The target is dUTP diphosphatase.

Target sequence (residues written without a prefix): MIKIKLTHPDCMPKIGSEEAAGMDLRAFFGTNPNSDLRAIAPGKSLMIDTGVAMEIPQGWVGIVVPRSSLGKRKLMIANTAGVIDSDYRGTIKMNLFNYGSELQTLENFERLCQIVIVPHYSTHHFEIVDELEETVRGEGGFGSSGSK

Starting antibody Fv (H: for heavy, L: for light, each chain numbered sequentially): VH: DVQLQESGPSLVKPSQTLSLTCSVTGDLRKVREVSWIRKFPGNRLEYMGFVDSRDETYYNPSLKSRISITRDTSKNQYYLDLNSVTTEDTATYYCANLKNGYWGQGTLVTVSA VL: DIVLTQSPATLSVTPGNSVSLSCRASQSIVNVLHWYQQKSHESPRLLIKYANTLLSGIPSRFSGSGSGTDFTLSINSVETEDFGMYFCQQDLYYPETFGGGTKLEIK

Modelled complex:
């Protein structure tokens, strides 16, 4: 059970299906109806607050990625994906970048991204070695197969 | 204040396309998404889908191969098309903005030979 | 899909008495449950959002409670205008789903 805190009730995430891996997060610009739009000019970025804070369980991480609709509008998350650590208690934010040639407007409470909660192996547990165990793939790349 | 009103034929023959229009008036800033919901005889309600201000759609998987929801922003109208209807599609059809609780009056569509 | 089961199917009450209507979800929907009233030949009227938040203009005799899977709509001192259908809706998962309804009728 993941506890979620909302800055406003309408920040409530949406889930695609019972088997969906993630939940949709929305833009939150406040409650002033006269200031419910934001714009991102070509080549510019805008930090977007989702109004959602989470208690992600220890051993798990939140990965924030854009919804497919953002790519169609030539918007991306400037740092590719958000990494939300299990001890973070602030609202989830995303820095959107307009790599297109047209002005893009965002509406308050519009679904922009999704968060997927996944288990992780702690990078604090590593060891430096001289050799790694061999595999059939070895150092081969995509589509490689071992010699036969 | 927002008003939604459904319009279209009340009788459709099996295998035809049911086409309905939702006209929206009033404070359009409050209507960023319009959903279609139908009520079958016996009072069962079914969410059909939505279209939003970005032309993004969602369709209930039970209808996905048959349903299309579109809009015309210049007319503030939203359209429901349901293809290949059968008598089981007989229902009262509503358009709604569910976020704010605005519903149209509903229109009964009967599918019969 | 999330199944919402409302009970009872019909509830007969004398005006002035209080009633409670139940909605049970097939899995947790947190608090993302909304209550509607629908009178004959009218569109649904949203009463309560997020389990317990009354909409503006709804009489204070209506209240909601519950979270997770079990939800209740309560009407203190039922008035003659309250008779009709009541249904719940979940809005956490796609597709949104509705309960089968409870008919509130005069005893």
């Amino acid at each position: 059970m993941i506890k979620i805190k909302l800055t406003h009730p309408d920040c409530m995430p949406k889930i695609g299906s019972e088997e969906a891996a993630g939940m949709d997060l929305r833009a939150f610009f406040g409650t002033n109806p006269n200031s419910d739009l934001r714009a991102i000019a070509p080549g510019k970025s805008l930090m977007i607050d989702t109004g959602v804070a989470m208690e992600i369980p220890q051993g798990w991480v939140g990965i924030v990625v854009p919804r497919s609709s953002l790519g169609k509008r030539k918007l991306m998350i400037a740092n590719t994906a958000g990494v939300i650590d299990s001890d973070y208690r602030g609202t989830i934010k995303m820095n959107l970048f307009n790599y297109g040639s047209e002005l893009q407007t965002l509406e308050n409470f519009e679904r922009l991204c999704q968060i997927v909660i996944v288990p992780h192996y702690s990078t604090h547990h590593f060891e430096i070695v001289d050799e790694l165990e061999e595999t059939v793939r070895g150092e081969g790349g995509f589509g490689s197969s071992g010699s036969k | 204040d927002v008003q939604l009103q459904e319009s279209g034929p009340s009788l459709v023959k099996p295998s035809q396309t049911l086409s309905l229009t939702c006209s929206v008036t009033g404070d359009l800033r409050k209507v960023r998404e319009v959903s279609w919901i139908r009520k079958f005889p016996g009072n069962r309600l079914e969410y059909m889908g939505f279209v939003d201000s970005r032309d993004e759609t969602y369709y209930n998987p039970s209808l996905k191969s048959r349903i299309s929801i579109t809009r015309d922003t210049s007319k503030n109208q939203y359209y429901l098309d349901l293809n290949s209807v059968t008598t089981e599609d007989t229902a009262t059809y509503y358009c709604a903005n569910l976020k704010n609780g605005y519903w149209g009056q509903g229109t009964l569509v009967t599918v019969s030979a | 899909d999330i199944v919402l089961t409302q009970s009872p199917a019909t509830l007969s009450v004398t005006p002035g008495n209080s009633v409670s209507l139940s909605c049970r979800a097939s899995q947790s929907i947190v608090n993302v449950l909304h209550w509607y009233q629908q009178k004959s030949h009218e569109s649904p009227r949203l009463l309560i959002k997020y389990a317990n938040t009354l909409l503006s203009g709804i009489p204070s005799r209506f209240s909601g409670s519950g979270s997770g899977t079990d939800f209740t709509l309560s009407i203190n001192s039922v008035e003659t205008e309250d008779f009709g259908m009541y249904f719940c809706q979940q809005d956490l998962y796609y597709p949104e789903t509705f309960g089968g309804g409870t008919k509130l009728e005069i005893k």

All structures and binding effects here come from computed models of the complex, not from measurements.

## Mutant 1

What happens when two heavy-chain arginines become rings, H:R32W in CDR-H1 and H:R54H in CDR-H2?

Prediction: Predicted affinity rises. H:W32 gives up a salt bridge to E107 but packs against E107 and E110. H:H54 replaces a salt bridge to E110 with hydrogen bonds to E110 and R73, plausibly relieving the repulsion between H:R54 and R73. Both edits enter the baseline, the best design so far.

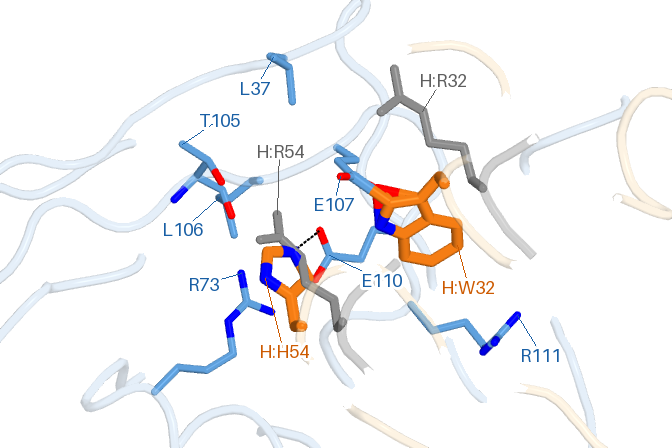
H:R32W and H:R54H near R73, E107 and E110, with old side chains gray, new ones orange and target residues blue. Only one of the repeated predictions is pictured each time, with dashes for its possible hydrogen bonds; the discussion ignores those that don't recur across predictions.

## Mutant 2

How does the light chain take L:K49D in the framework and L:Y50F in CDR-L2?

Prediction: Predicted binding is far weaker, and the model cannot place the antibody reliably. L:K49 forms a salt bridge with D10, while L:Y50 hydrogen-bonds to D10 and the P9 backbone. Reversing the charge and removing the hydroxyl probably leaves D10 poorly partnered. The baseline stays.

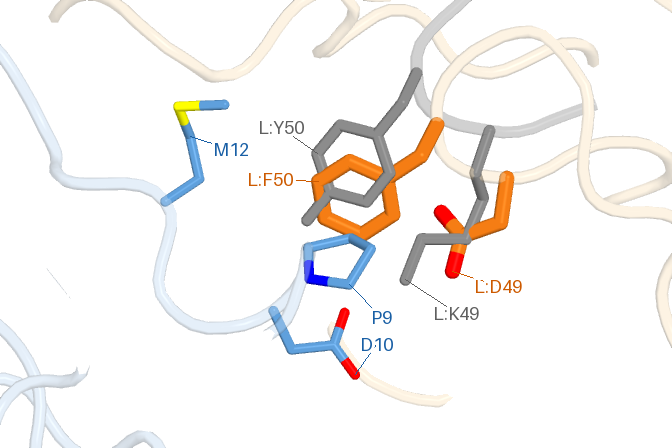
L:K49D and L:Y50F beside P9, D10 and M12.

## Mutant 3

What if L:Y50F comes with H:E56K in CDR-H2 instead?

Prediction: The pair is computed to be very unfavorable, with no dependable pose. H:E56 pairs with R67 and hydrogen-bonds to S69, so lysine would set one positive charge against another. The lost tyrosine hydroxyl may also contribute. Neither edit is kept.

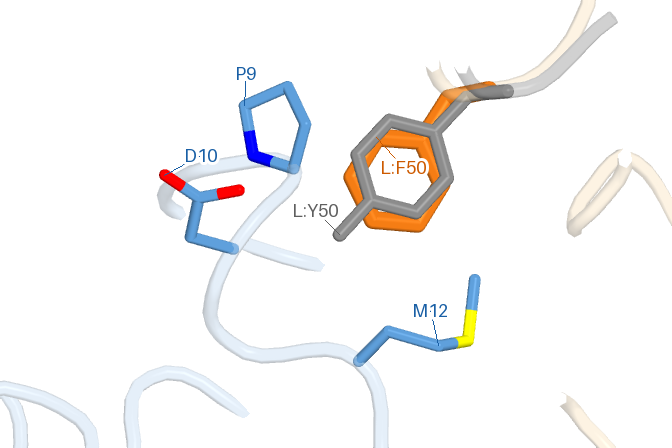
L:Y50F with P9, D10 and M12.

## Mutant 4

What does one extra carbon do in CDR-L1, with L:V32L?

Prediction: Predicted affinity falls sharply, and the binding mode becomes uncertain. Valine rests against M12. Leucine is also hydrophobic, so its length or branching is the likelier difficulty. Valine remains.

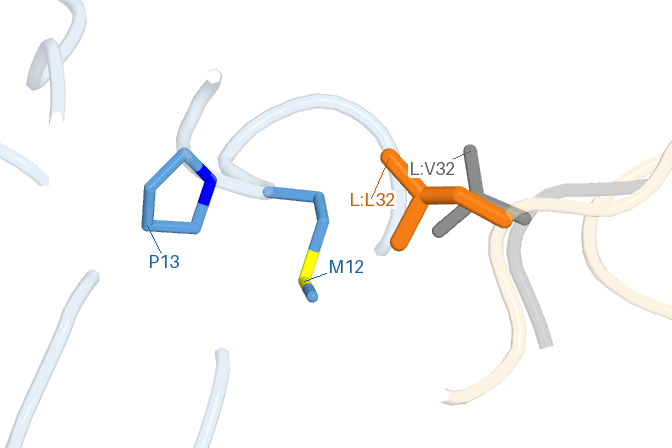
L:V32L next to M12 and P13.

## Mutant 5

How do H:S53K in CDR-H2 and L:D91S in CDR-L3 fare?

Prediction: They are predicted to diminish binding greatly, leaving no trustworthy complex. H:S53 hydrogen-bonds to E107, and L:D91 forms a salt bridge with K14. Lysine complements E107 in charge but may be too long, while serine cannot balance K14. Both are dropped.

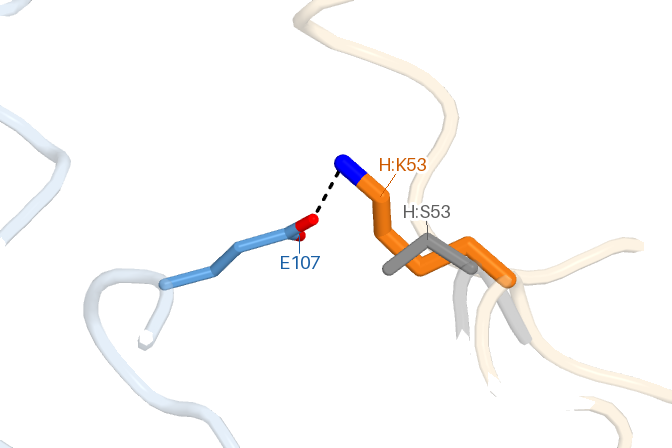
H:S53K beside E107.

## Mutant 6

What does the reversion H:W32R do on its own?

Prediction: Predicted affinity is essentially unchanged. Arginine loses the packing on E110 but restores the salt bridge to E107, apparently an even trade. This suggests that H:R54H supplies most of the gain in mutant 1. The baseline keeps tryptophan.

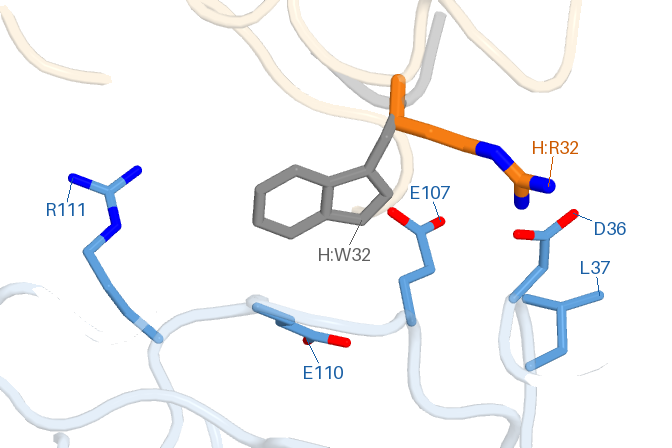
H:W32R near E107, E110 and R111.

## Mutant 7

Now consider H:W32Y with H:K99G in CDR-H3: which way does binding move?

Prediction: Predicted binding is much weaker, and no pose is convincing. Tyrosine offers E107 and E110 neither tryptophan's broad face nor arginine's charge. H:K99 only grazes D10, but glycine could loosen its loop. The two effects cannot be separated, and the baseline holds.

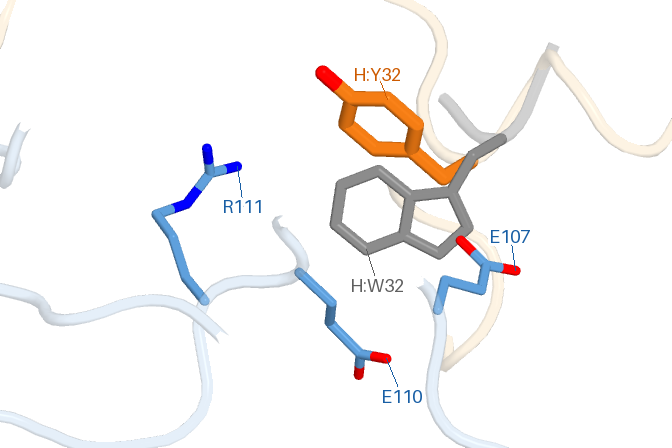
H:W32Y with E107, E110 and R111.

## Mutant 8

What follows from shrinking one side chain with H:H54A and enlarging another with L:V32F?

Prediction: This mutant is computed to be strongly unfavorable, and its placement is unreliable. Alanine cannot make histidine's side-chain hydrogen bonds to R73 and E110. Phenylalanine may crowd M12, as leucine perhaps does. Neither goes forward.

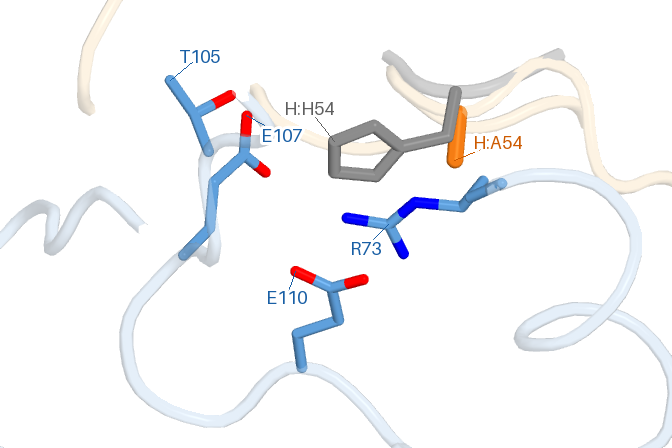
H:H54A, laid onto the earlier design's pose, near R73, T105, E107 and E110.

## Mutant 9

What about swapping a ring for an acid in CDR-L3, with L:Y94E?

Prediction: The edit is predicted to boost binding. Glutamate turns a hydrogen bond with R111 into a salt bridge, the likely source of the gain. It loses packing on I15 but keeps the backbone hydrogen bond there and the contacts with K14 and G16. Elsewhere, H:E33 lets go of R111, and H:E56 leaves R67 and S69 for K72. L:Y94E joins the baseline.

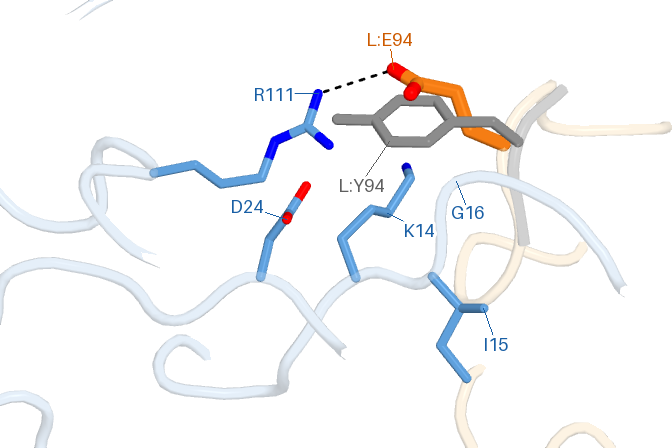
L:Y94E among K14, I15, G16 and R111.

## Mutant 10

How does a smaller side chain do in CDR-L1, with L:V32A?

Prediction: Predicted affinity falls. Alanine still touches M12, but the salt bridge from L:D91 to K14 disappears, and new contacts from L:L92 to M12 and H:H54 to E107 evidently do not compensate. Valine seems the best fit of the sizes tried, and it stays.

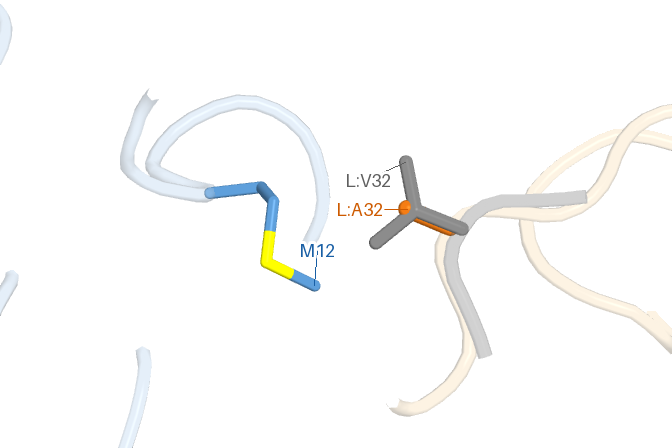
L:V32A beside M12.

## Mutant 11

What comes of two larger side chains, H:H54Y and H:K99R?

Prediction: Predicted binding is far weaker. H:Y54 keeps the hydrogen bonds to R73 and E110 and adds packing, so its contacts do not explain the loss. H:K99 packs against F109 in the baseline, whereas arginine ends up near R26, where repulsion is a plausible cause. Both are set aside.

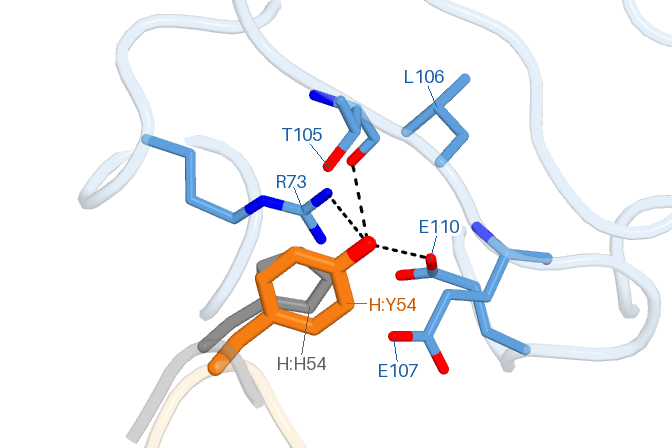
H:H54Y with R73, T105, E107 and E110.

## Mutant 12

Where do H:D52N in CDR-H2 and L:N31L in CDR-L1 take the design?

Prediction: The pair is computed to be favorable. L:N31 only brushes M12, whereas leucine packs against it, a natural hydrophobic match. Neither H:D52 nor H:N52 makes a lasting target contact, though H:E56 switches from K72 back to R67. The new packing is the most visible explanation, but neither edit is tested alone. Both join the baseline.

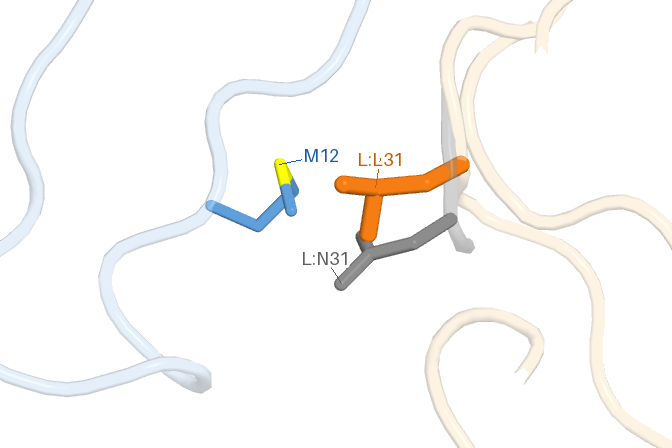
L:N31L next to M12.

## Mutant 13

What is the effect of H:F50V in CDR-H2 with L:Y93P in CDR-L3?

Prediction: Predicted affinity drops steeply. Valine loses phenylalanine's faint contact with R111. Proline keeps tyrosine's contact with I15 but not with E18, and may strain the loop. H:K99 gains a contact with D10 and L:D91 a backbone hydrogen bond to K14, yet the baseline stays well ahead.

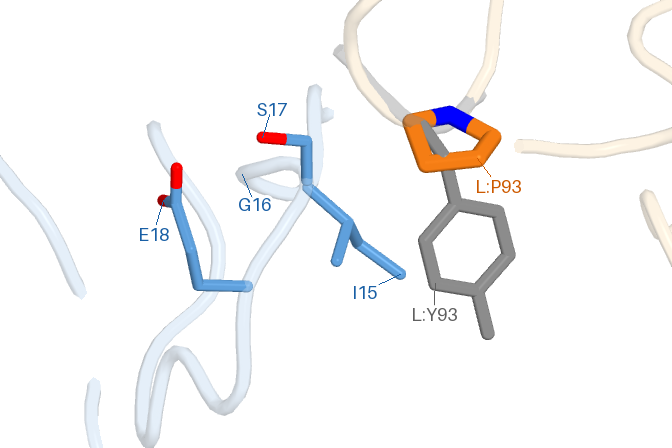
L:Y93P along I15, G16, S17 and E18.

## Mutant 14

What happens when an acid in CDR-L3 becomes aromatic, with L:D91F?

Prediction: This edit is predicted to diminish binding severely. The salt bridge with K14 gives way to a backbone hydrogen bond. The lysine probably needs a negative partner here, which also fits the serine in mutant 5. Aspartate is retained.

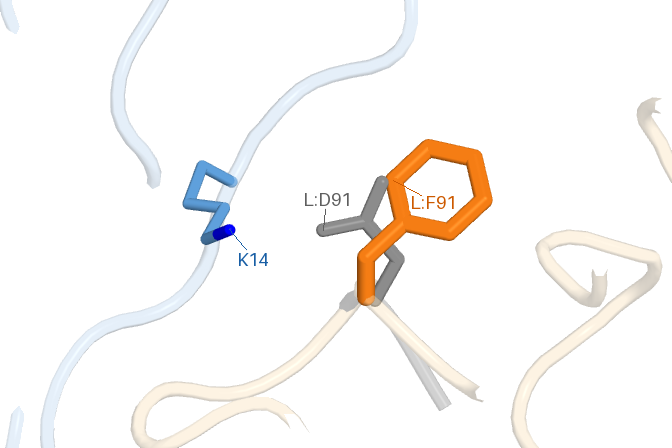
L:D91F beside K14.

## Mutant 15

How does the light chain respond to L:Y50G and L:L92R?

Prediction: Predicted binding is much weaker. Glycine loses all of tyrosine's contacts with P9, D10 and M12. L:R92 keeps the backbone hydrogen bond to I15 but no longer packs against it, and L:L31 loses M12. This stripping of hydrophobic contact likely explains the result. The baseline is unchanged.

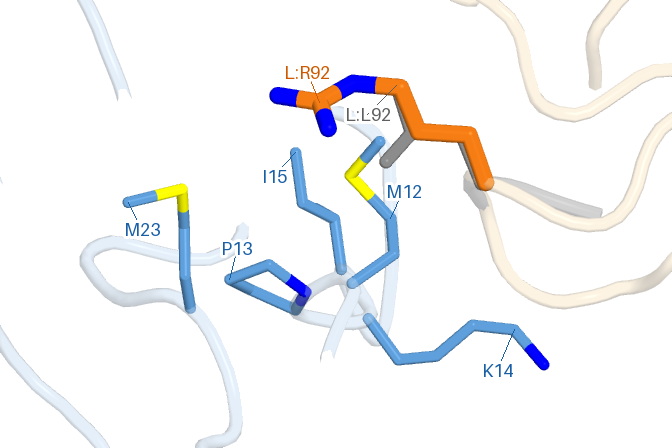
L:L92R near M12, K14 and I15.

## Mutant 16

What if one chain gains a tyrosine and the other loses one, with H:S53Y and L:Y50A?

Prediction: The combination is computed to be highly unfavorable, with no credible docked arrangement. Tyrosine may be too bulky where serine bonds to E107, and alanine can neither cover P9 and M12 nor bond to D10. Both are discarded.

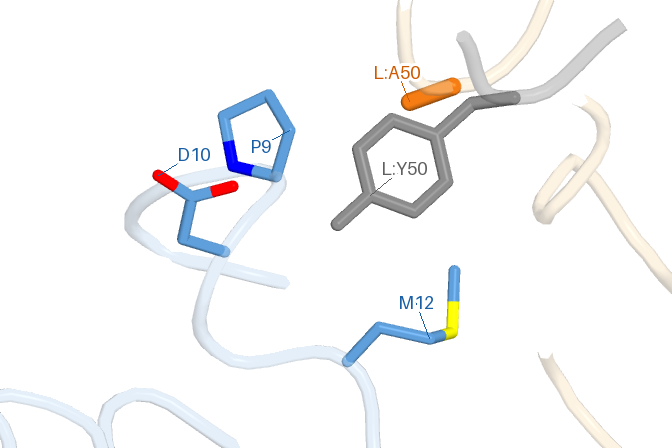
L:Y50A with P9, D10 and M12.

## Mutant 17

How does H:K99G fare alongside the polar replacement L:Y50Q?

Prediction: Predicted affinity falls a long way, and the pose is again unresolved. Glycine removes the side chain lying against F109. Glutamine can form hydrogen bonds but has no ring to lay on P9 and M12. Either could be responsible, and neither is kept.

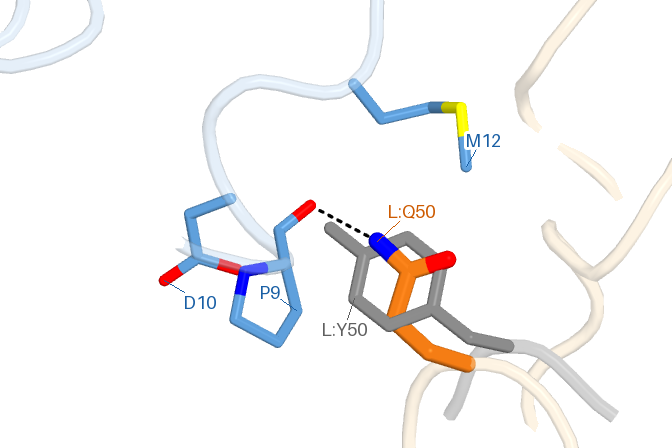
L:Y50Q near P9, D10 and M12.

## What the target wants

The best design is mutant 12, carrying H:R32W, H:D52N, H:R54H, L:N31L and L:Y94E. Its predicted binding is far stronger than the starting antibody's, and its interface is modelled with confidence.

Final sequence: VH: DVQLQESGPSLVKPSQTLSLTCSVTGDLRKVWEVSWIRKFPGNRLEYMGFVNSHDETYYNPSLKSRISITRDTSKNQYYLDLNSVTTEDTATYYCANLKNGYWGQGTLVTVSA VL: DIVLTQSPATLSVTPGNSVSLSCRASQSIVLVLHWYQQKSHESPRLLIKYANTLLSGIPSRFSGSGSGTDFTLSINSVETEDFGMYFCQQDLYEPETFGGGTKLEIK

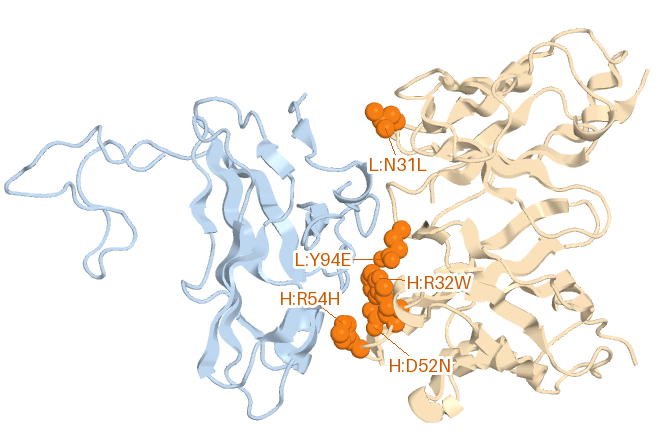
The final complex, with the target pale blue, the binder pale orange and side chains that differ from the start as orange spheres.

On the light chain, the predictions favor acids facing the target's basic residues: L:D91 and L:E96 at K14, and L:E94 at R111. They favor fitted hydrophobic cover, with L:L31 and L:V32 on M12, and L:L92 and L:Y93 on I15. L:K49 and L:Y50 hold D10, with the tyrosine also covering P9 and M12. Every mutant that replaces it scores far lower in predicted binding, though always with a second edit.

On the heavy chain, they favor histidine at H:54 between R73 and E110, and either tryptophan or arginine at H:32 against E107. H:S53 at E107, H:E56 at R67 and H:K99 on F109 look worth keeping, on the evidence of paired edits only.

The predictions argue against resizing L:V32, removing the charge at L:91, placing like charges together, and cutting contacting side chains down to glycine or alanine.